Designing a minibinder against an Arcobacteraceae response regulator

The target, a response regulator from Arcobacteraceae or possibly one domain of it: MKVLIVDDESLALARLKRVLNDNNIFDVAEFSDPLEAIKEISKTKFDAAFLDISMPNFSGLELAELILNIEPKTFIVFQTAYEEYALDAFKKGGMGYLLKPVEDIELKKTLQKISLYKEEKVNSSKKF

The starting binder, 70 residues long: SAERALQRPVALILIEFLQRKGRREKKATGGKVSEITRRGVALALELAEKGSDDEEEKEEFRRTAERILN

Computed backbone of the complex, before any changes:
Amino acid sequence: MKVLIVDDESLALARLKRVLNDNNIFDVAEFSDPLEAIKEISKTKFDAAFLDISMPNFSGLELAELILNIEPKTFIVFQTAYEEYALDAFKKGGMGYLLKPVEDIELKKTLQKISLYKEEKVNSSKKF
Amino acid sequence: SAERALQRPVALILIEFLQRKGRREKKATGGKVSEITRRGVALALELAEKGSDDEEEKEEFRRTAERILN
């Protein structure tokens, strides 16, 4: 599983990476700059993207729009300190939603959803 | 490979997104785009240069970038 994480706060990135690593997700690309994330997406495919909503001048909602236009099969997880963004996250194609600080049990539930989503997309593509 | 195949589509999607974003910023500021929009335009041009073999297409990216930034 290849995971993208984007958050303009370095402490938030470090925490999310640590919780992902504690759950055996080691193939993690992390960025504090949404444009560097887009440059990386132009080079490689990600199974999931964890996006902070409240990035200045380039929100996680805008970044999700770009990612989904590039690769519609990407599982989008939004992160925020605020519960009120849940509806907006859903409308922008979010498939997961995590309240900061990210806790291990909520990440585990999200990772299970990502794994099921990835299996369904592979089967529905009819690779044969 | 899949890596190179993504550069041109990403450039197209990014430059179209930046046109909309730049228009909103110019309305809000009286004619200026944000620094991240300027950096985004530069990235879109870089990706177009690497991902497109069509000189007319690359020139159209440059003209679009100019319109965004002006």

The site is a mostly helical surface of the target. Its nonpolar residues Pro34, Leu35, Ile38, Phe58, Leu66 and Ile70 lie among polar ones, including Ser42, the basic Lys39 and Lys43, and the acidic Asp33, Glu62, Glu65 and Glu71. The binder meets it with two helices. All structures and outcomes here come from computer prediction, and none from experiment. Mutations are always in the binder, and each variant is made from, and compared with, the best design so far, called the working design.

1. What does Ala48→Met do at a helix 2 position that has no stable contact with the target? Prediction: Computed binding is essentially unchanged, and alanine stays. Methionine makes no lasting contact either, so its extra nonpolar surface probably has nothing on the target to cover.

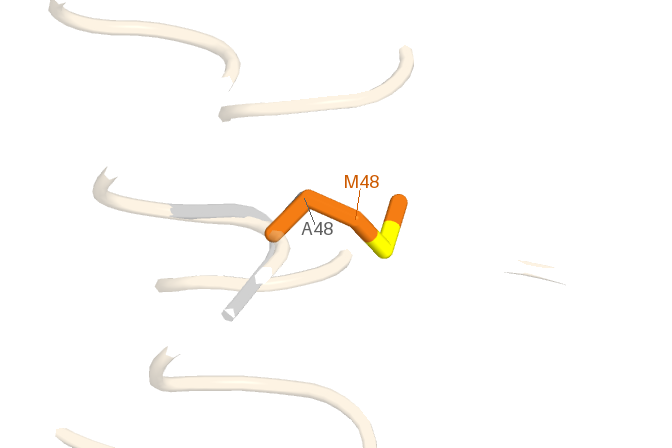
Ala48→Met, with no target residue near enough to draw; in the close-ups, old side chains are gray, new ones orange and target residues blue. In every panel, a dashed line is a polar contact in that particular model; the text counts only contacts that most of the models share.

2. Leu47, in helix 2, rests against the target's Ser42. How does Leu47→Asn fare? Prediction: The modelled interface deteriorates sharply. Asparagine only grazes Ser42, and the salt bridge from binder Glu46 to target Lys39 disappears. A shorter, polar side chain may seat this stretch of helix less well.

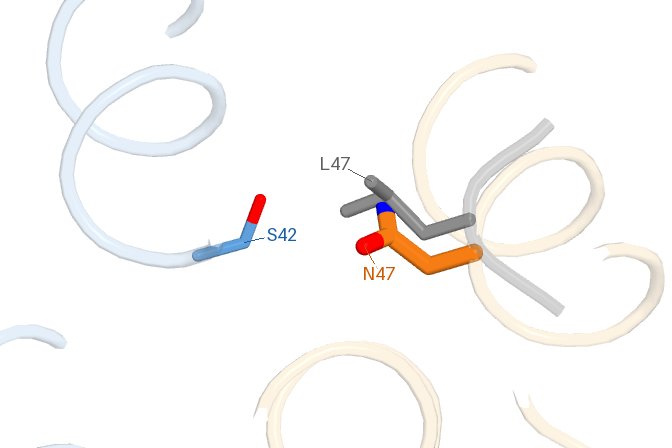
Leu47→Asn beside the target's Ser42.

3. Leu43, also in helix 2, lies against the target's Leu35, Ile38 and Lys39. What follows from Leu43→Arg? Prediction: The variant underperforms badly in silico, and no reliable bound arrangement emerges. There are no new contacts to interpret, but a positive charge is plausibly a poor match for two nonpolar side chains and a lysine.

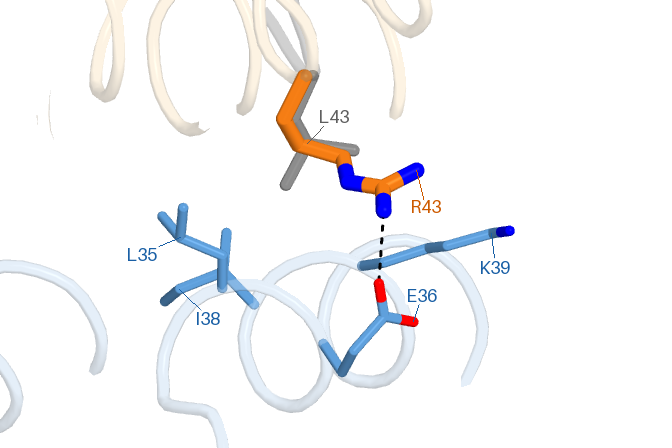
Leu43→Arg with the target's Leu35, Glu36, Ile38 and Lys39.

4. What happens with Leu14→Ala, where the helix 1 leucine touches the target's Leu66? Prediction: Predicted affinity falls steeply. Alanine keeps no consistent contact with the target. Its methyl group is probably too short to reach Leu66, leaving a gap in the nonpolar packing.

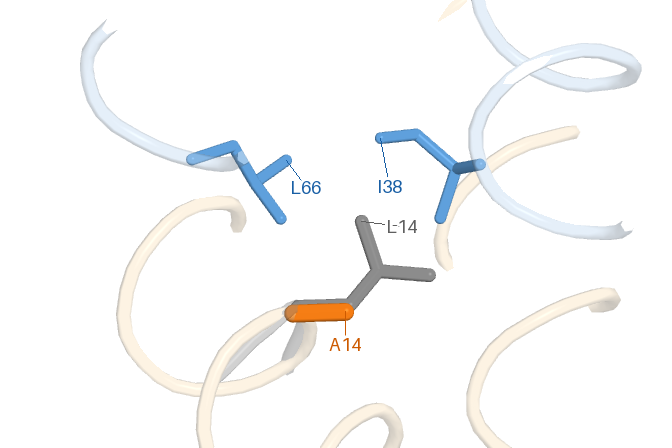
Leu14→Ala with the target's Ile38 and Leu66.

5. Leu43→Ala/Leu47→Ile changes the leucine over the target's Leu35, Ile38 and Lys39 together with the one over its Ser42. How does the pair compare? Prediction: Computed binding goes far down, and the binder cannot be placed with confidence. Both replacements are nonpolar, which suggests that size or shape matters too, although their separate effects are unknown.

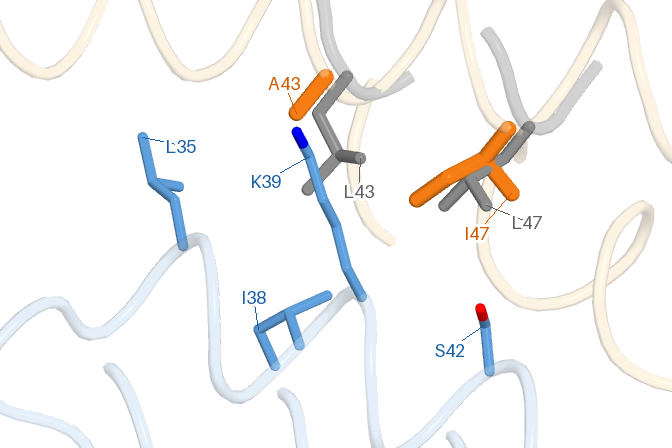
Leu43→Ala/Leu47→Ile with the target's Leu35, Ile38, Lys39 and Ser42.

6. In helix 1, Gln7 just brushes the target's Ser42, while Phe17 nestles among its Phe58, Glu62, Glu65 and Leu66. What is the effect of Gln7→Phe/Phe17→Lys? Prediction: The pair is predicted to diminish binding greatly. Phe7 lies against target Ser42 and Lys43, Lys17 forms a salt bridge with target Glu65, and binder Leu6, Ile13 and Leu14 add some packing. However, binder Arg20 and Lys21 lose their salt bridges, and binder Ile36 leaves target Phe58. Removing the ring at 17 is a likely cause, but neither mutation is tested alone.

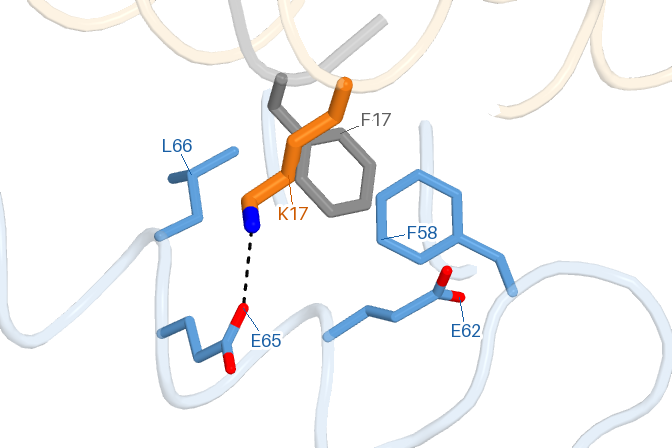
Phe17→Lys with the target's Phe58, Glu62, Glu65 and Leu66.

7. Val10, in helix 1, sits against the target's Ser42 and Ile70. What does Val10→Ile, one carbon larger, do? Prediction: Predicted affinity drops by a wide margin. Isoleucine touches the same two residues, while binder Lys21 gains packing on target Glu62 and binder Leu47 loses Ser42. These small shifts do not explain so large an effect; the space may simply be tight.

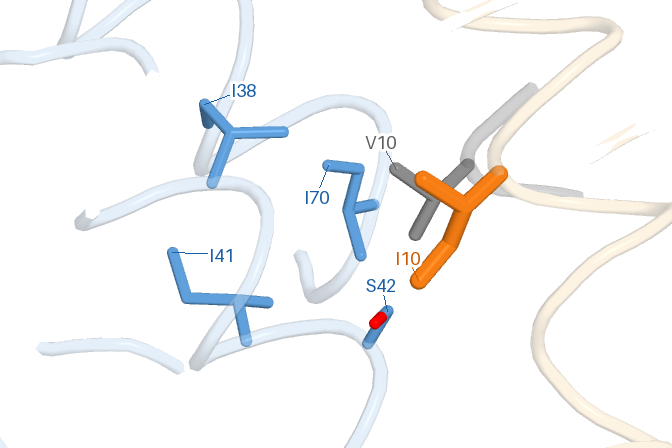
Val10→Ile with the target's Ile38, Ile41, Ser42 and Ile70.

8. One turn along, Ile13 contacts the target's Asn69 and Ile70. How does Ile13→Phe perform? Prediction: It strongly underperforms in silico. The ring keeps Asn69 but loses Ile70, and binder Phe17 no longer touches target Glu65. Isoleucine's compact shape may fit better here, letting its neighbour settle as well.

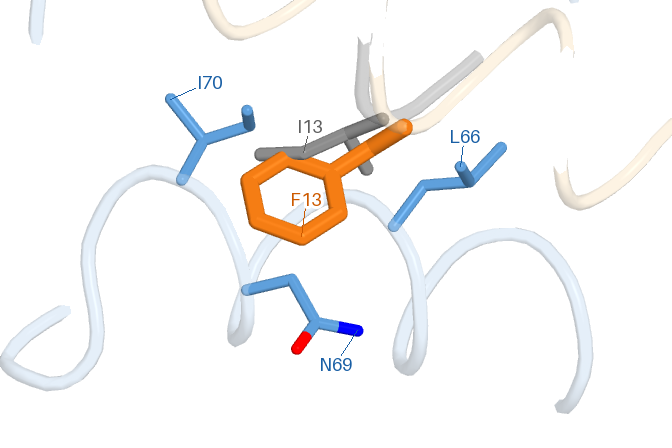
Ile13→Phe with the target's Leu66, Asn69 and Ile70.

9. What comes of Leu47→Lys, another substitution for the leucine on the target's Ser42? Prediction: The modelled interface deteriorates severely. Lysine donates a hydrogen bond to Ser42, but binder Leu43 loses target Leu35, and the bridge from binder Glu46 to target Lys39 breaks. As with asparagine, a polar group here seems to unsettle nearby helix 2 contacts.

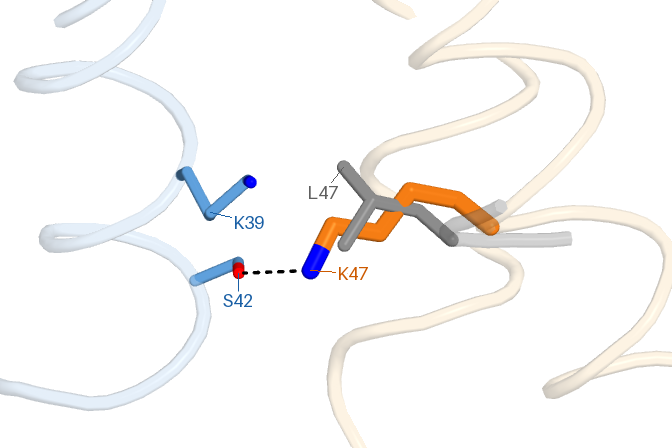
Leu47→Lys with the target's Lys39 and Ser42.

10. Phe17→Tyr adds a hydroxyl to the ring that touches the target's Phe58, Glu62, Glu65 and Leu66. What is the result? Prediction: Computed binding goes down heavily. Tyrosine hydrogen-bonds to Glu62 and retains Phe58 and Leu66, but gives up Glu65. The new bond may not repay the cost of fitting a polar group into a space suited to a plain ring.

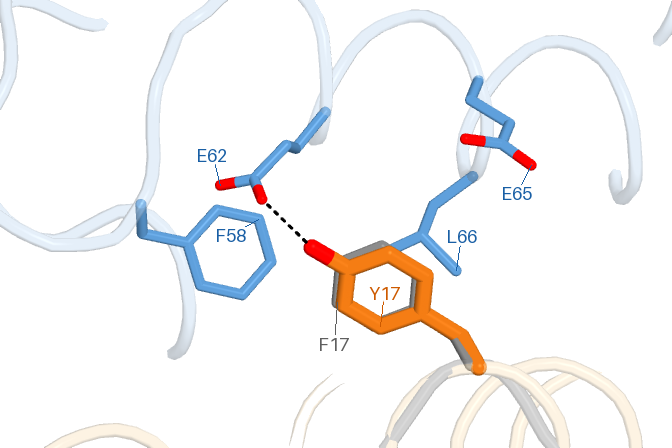
Phe17→Tyr with the target's Phe58, Glu62, Glu65 and Leu66.

11. Leu14 contacts the target's Leu66, and helix 2's Arg39 pairs with the target's Asp33 while leaning on its Leu35. What does Leu14→Trp/Arg39→Lys bring? Prediction: Predicted affinity falls drastically, with no trustworthy model of the complex. Tryptophan could crowd the interface, or lysine could replace arginine poorly; this variant cannot separate the two.

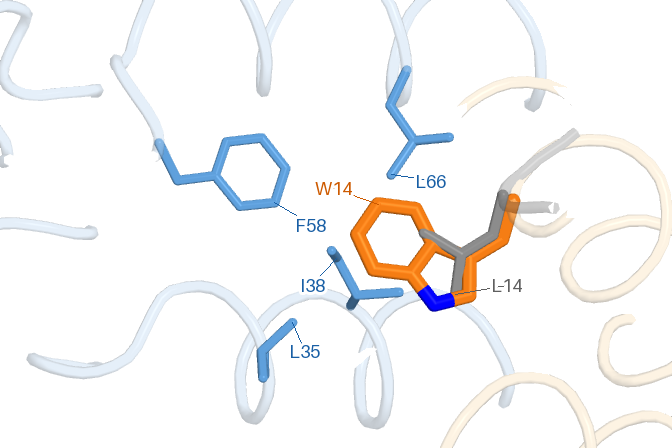
Leu14→Trp with the target's Leu35, Ile38, Phe58 and Leu66.

12. Near the start of helix 1, Glu3 lies against the target's Lys43. How does Glu3→Gln compare? Prediction: The modelled interface holds about level, and glutamate is kept. Glutamine lightly touches target Ser42 and Lys43. The original contact was not a salt bridge, which may be why the charge seems dispensable.

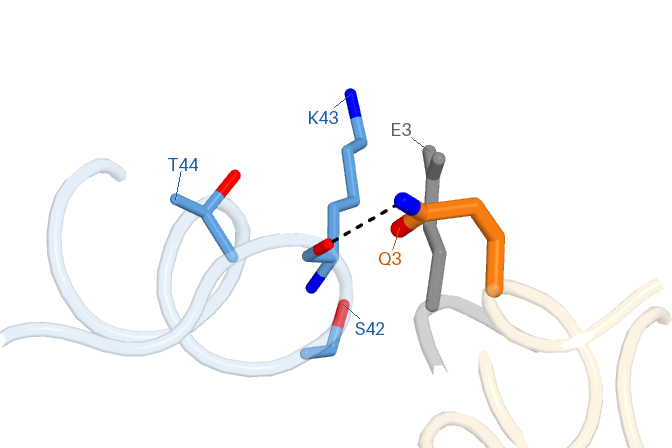
Glu3→Gln with the target's Ser42, Lys43 and Thr44.

13. Lys50→Glu reverses the charge of a helix 2 residue with no persistent target contact. What happens? Prediction: The variant outperforms in silico and becomes the working design. Glu50 makes no stable contact itself. Instead, binder Arg4 gains a backbone-to-backbone hydrogen bond with target Lys43, packing on target Lys45 and a salt bridge with target Glu71, while binder Leu47 leaves target Ser42. The effect looks indirect, perhaps from longer-range attraction to the target's lysines or a small shift of the helices.

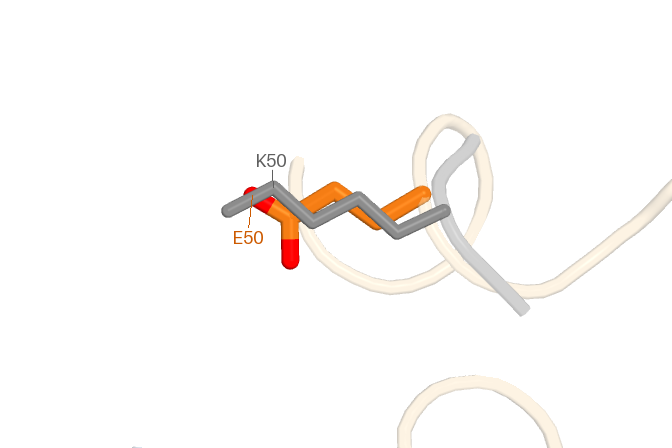
Lys50→Glu, with no target residue close enough to be shown.

14. Arg24, in helix 1, forms a salt bridge with the target's Glu62. With Glu50 in place, what does Arg24→Tyr do? Prediction: Computed binding barely moves, and arginine stays. Tyrosine has no regular contact with the target. Binder Lys21 also pairs with Glu62, so the lost bridge may be redundant.

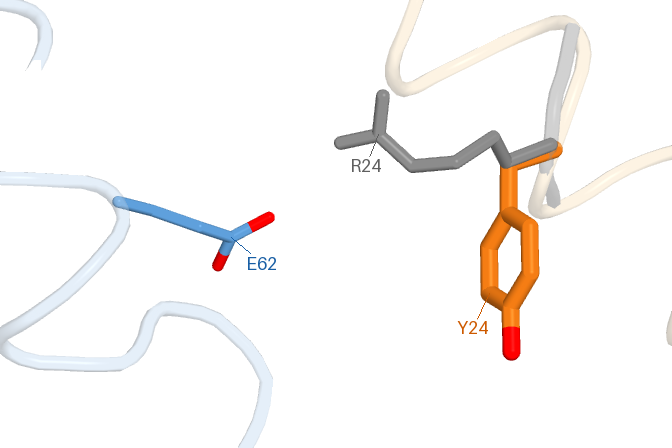
Arg24→Tyr beside the target's Glu62.

15. In the working design, Leu6 rests on the target's Ser42 and shares a backbone hydrogen bond with it, while Pro9 has no lasting target contact. How does Leu6→Arg/Pro9→Arg, both in helix 1, fare? Prediction: The pair is predicted to boost binding, and both mutations are carried forward. Each arginine forms a salt bridge with target Glu71. Arg6 also packs against Ser42 and Glu71 and hydrogen-bonds to the backbone of target Ile41, while Arg9 bonds to the backbone of target Ile70. Binder Leu47 regains Ser42, and binder Arg4 loses its recent contacts. Arginine probably suits this edge because it can serve a carboxylate and a backbone carbonyl at once. Removing a helical proline may also help, but the credit cannot be divided.

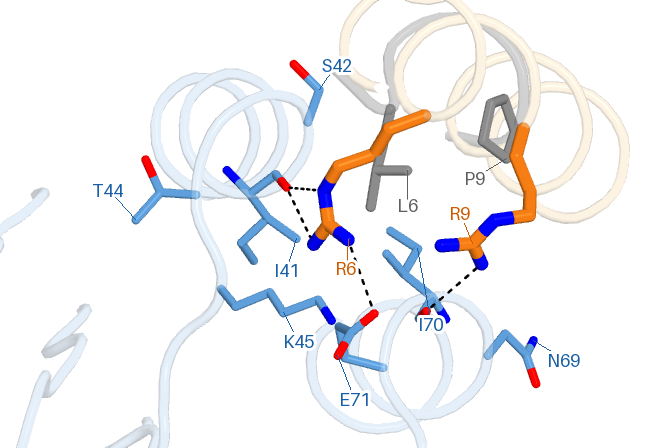
Leu6→Arg/Pro9→Arg with the target's Ile41, Ser42, Thr44, Lys45, Asn69, Ile70 and Glu71.

16. Ile13 touches the target's Asn69 and Ile70, and Leu43 its Leu35, Ile38 and Lys39. What does Ile13→Tyr/Leu43→Gln do? Prediction: Predicted affinity falls, and the working design stands. Tyr13 keeps both partners. Gln43 touches Leu35 and hydrogen-bonds to its backbone, but loses Ile38 and Lys39. Binder Arg9's bond to target Ile70, Leu14's contact with target Leu66 and Glu46's bridge to target Lys39 also go. Reduced nonpolar packing is a plausible reason, and either mutation could contribute.

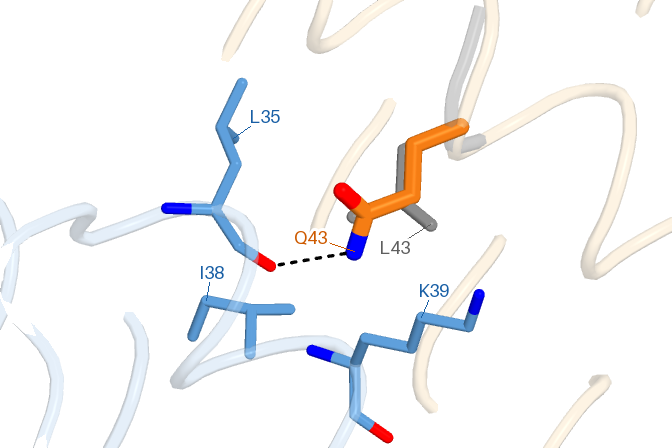
Leu43→Gln with the target's Leu35, Ile38 and Lys39.

The best design overall is variant 15, which carries Leu6→Arg/Pro9→Arg/Lys50→Glu. It far outperforms the starting binder in silico, and its interface is modelled with confidence.

Its sequence: SAERARQRRVALILIEFLQRKGRREKKATGGKVSEITRRGVALALELAEEGSDDEEEKEEFRRTAERILN

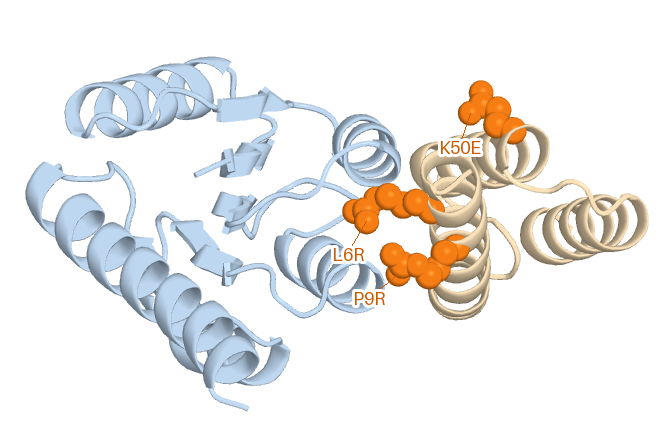
The whole final complex, with the target in pale blue, the binder in pale orange and side chains that differ from the start as orange spheres.

The predictions favor a closely fitted nonpolar core. On helix 1, that means a small Val10 against target Ser42 and Ile70, a branched Ile13 against Asn69 and Ile70, Leu14 reaching Leu66, and an unsubstituted Phe17 ring by Phe58 and Leu66. On helix 2, it means Leu43 over target Leu35 and Ile38, and Leu47 by Ser42. Binder Ile36 also covers target Pro34, Leu35 and Phe58, though it is never varied.

Around that core, the predictions favor arginines at binder positions 6 and 9, as a pair, facing target Glu71 and nearby backbone, and glutamate over lysine at 50. The best design also keeps salt bridges from binder Arg20, Lys21, Arg39 and Glu46 to target Glu65, Glu62, Asp33 and Lys39, respectively, whose individual worth is untested. Binder positions 3, 24 and 48 tolerate the one substitution tried at each. The changes to avoid are resizing core side chains, even by one carbon, and making them polar: in these models, no new hydrogen bond or salt bridge at binder position 17, 43 or 47 comes with a better interface.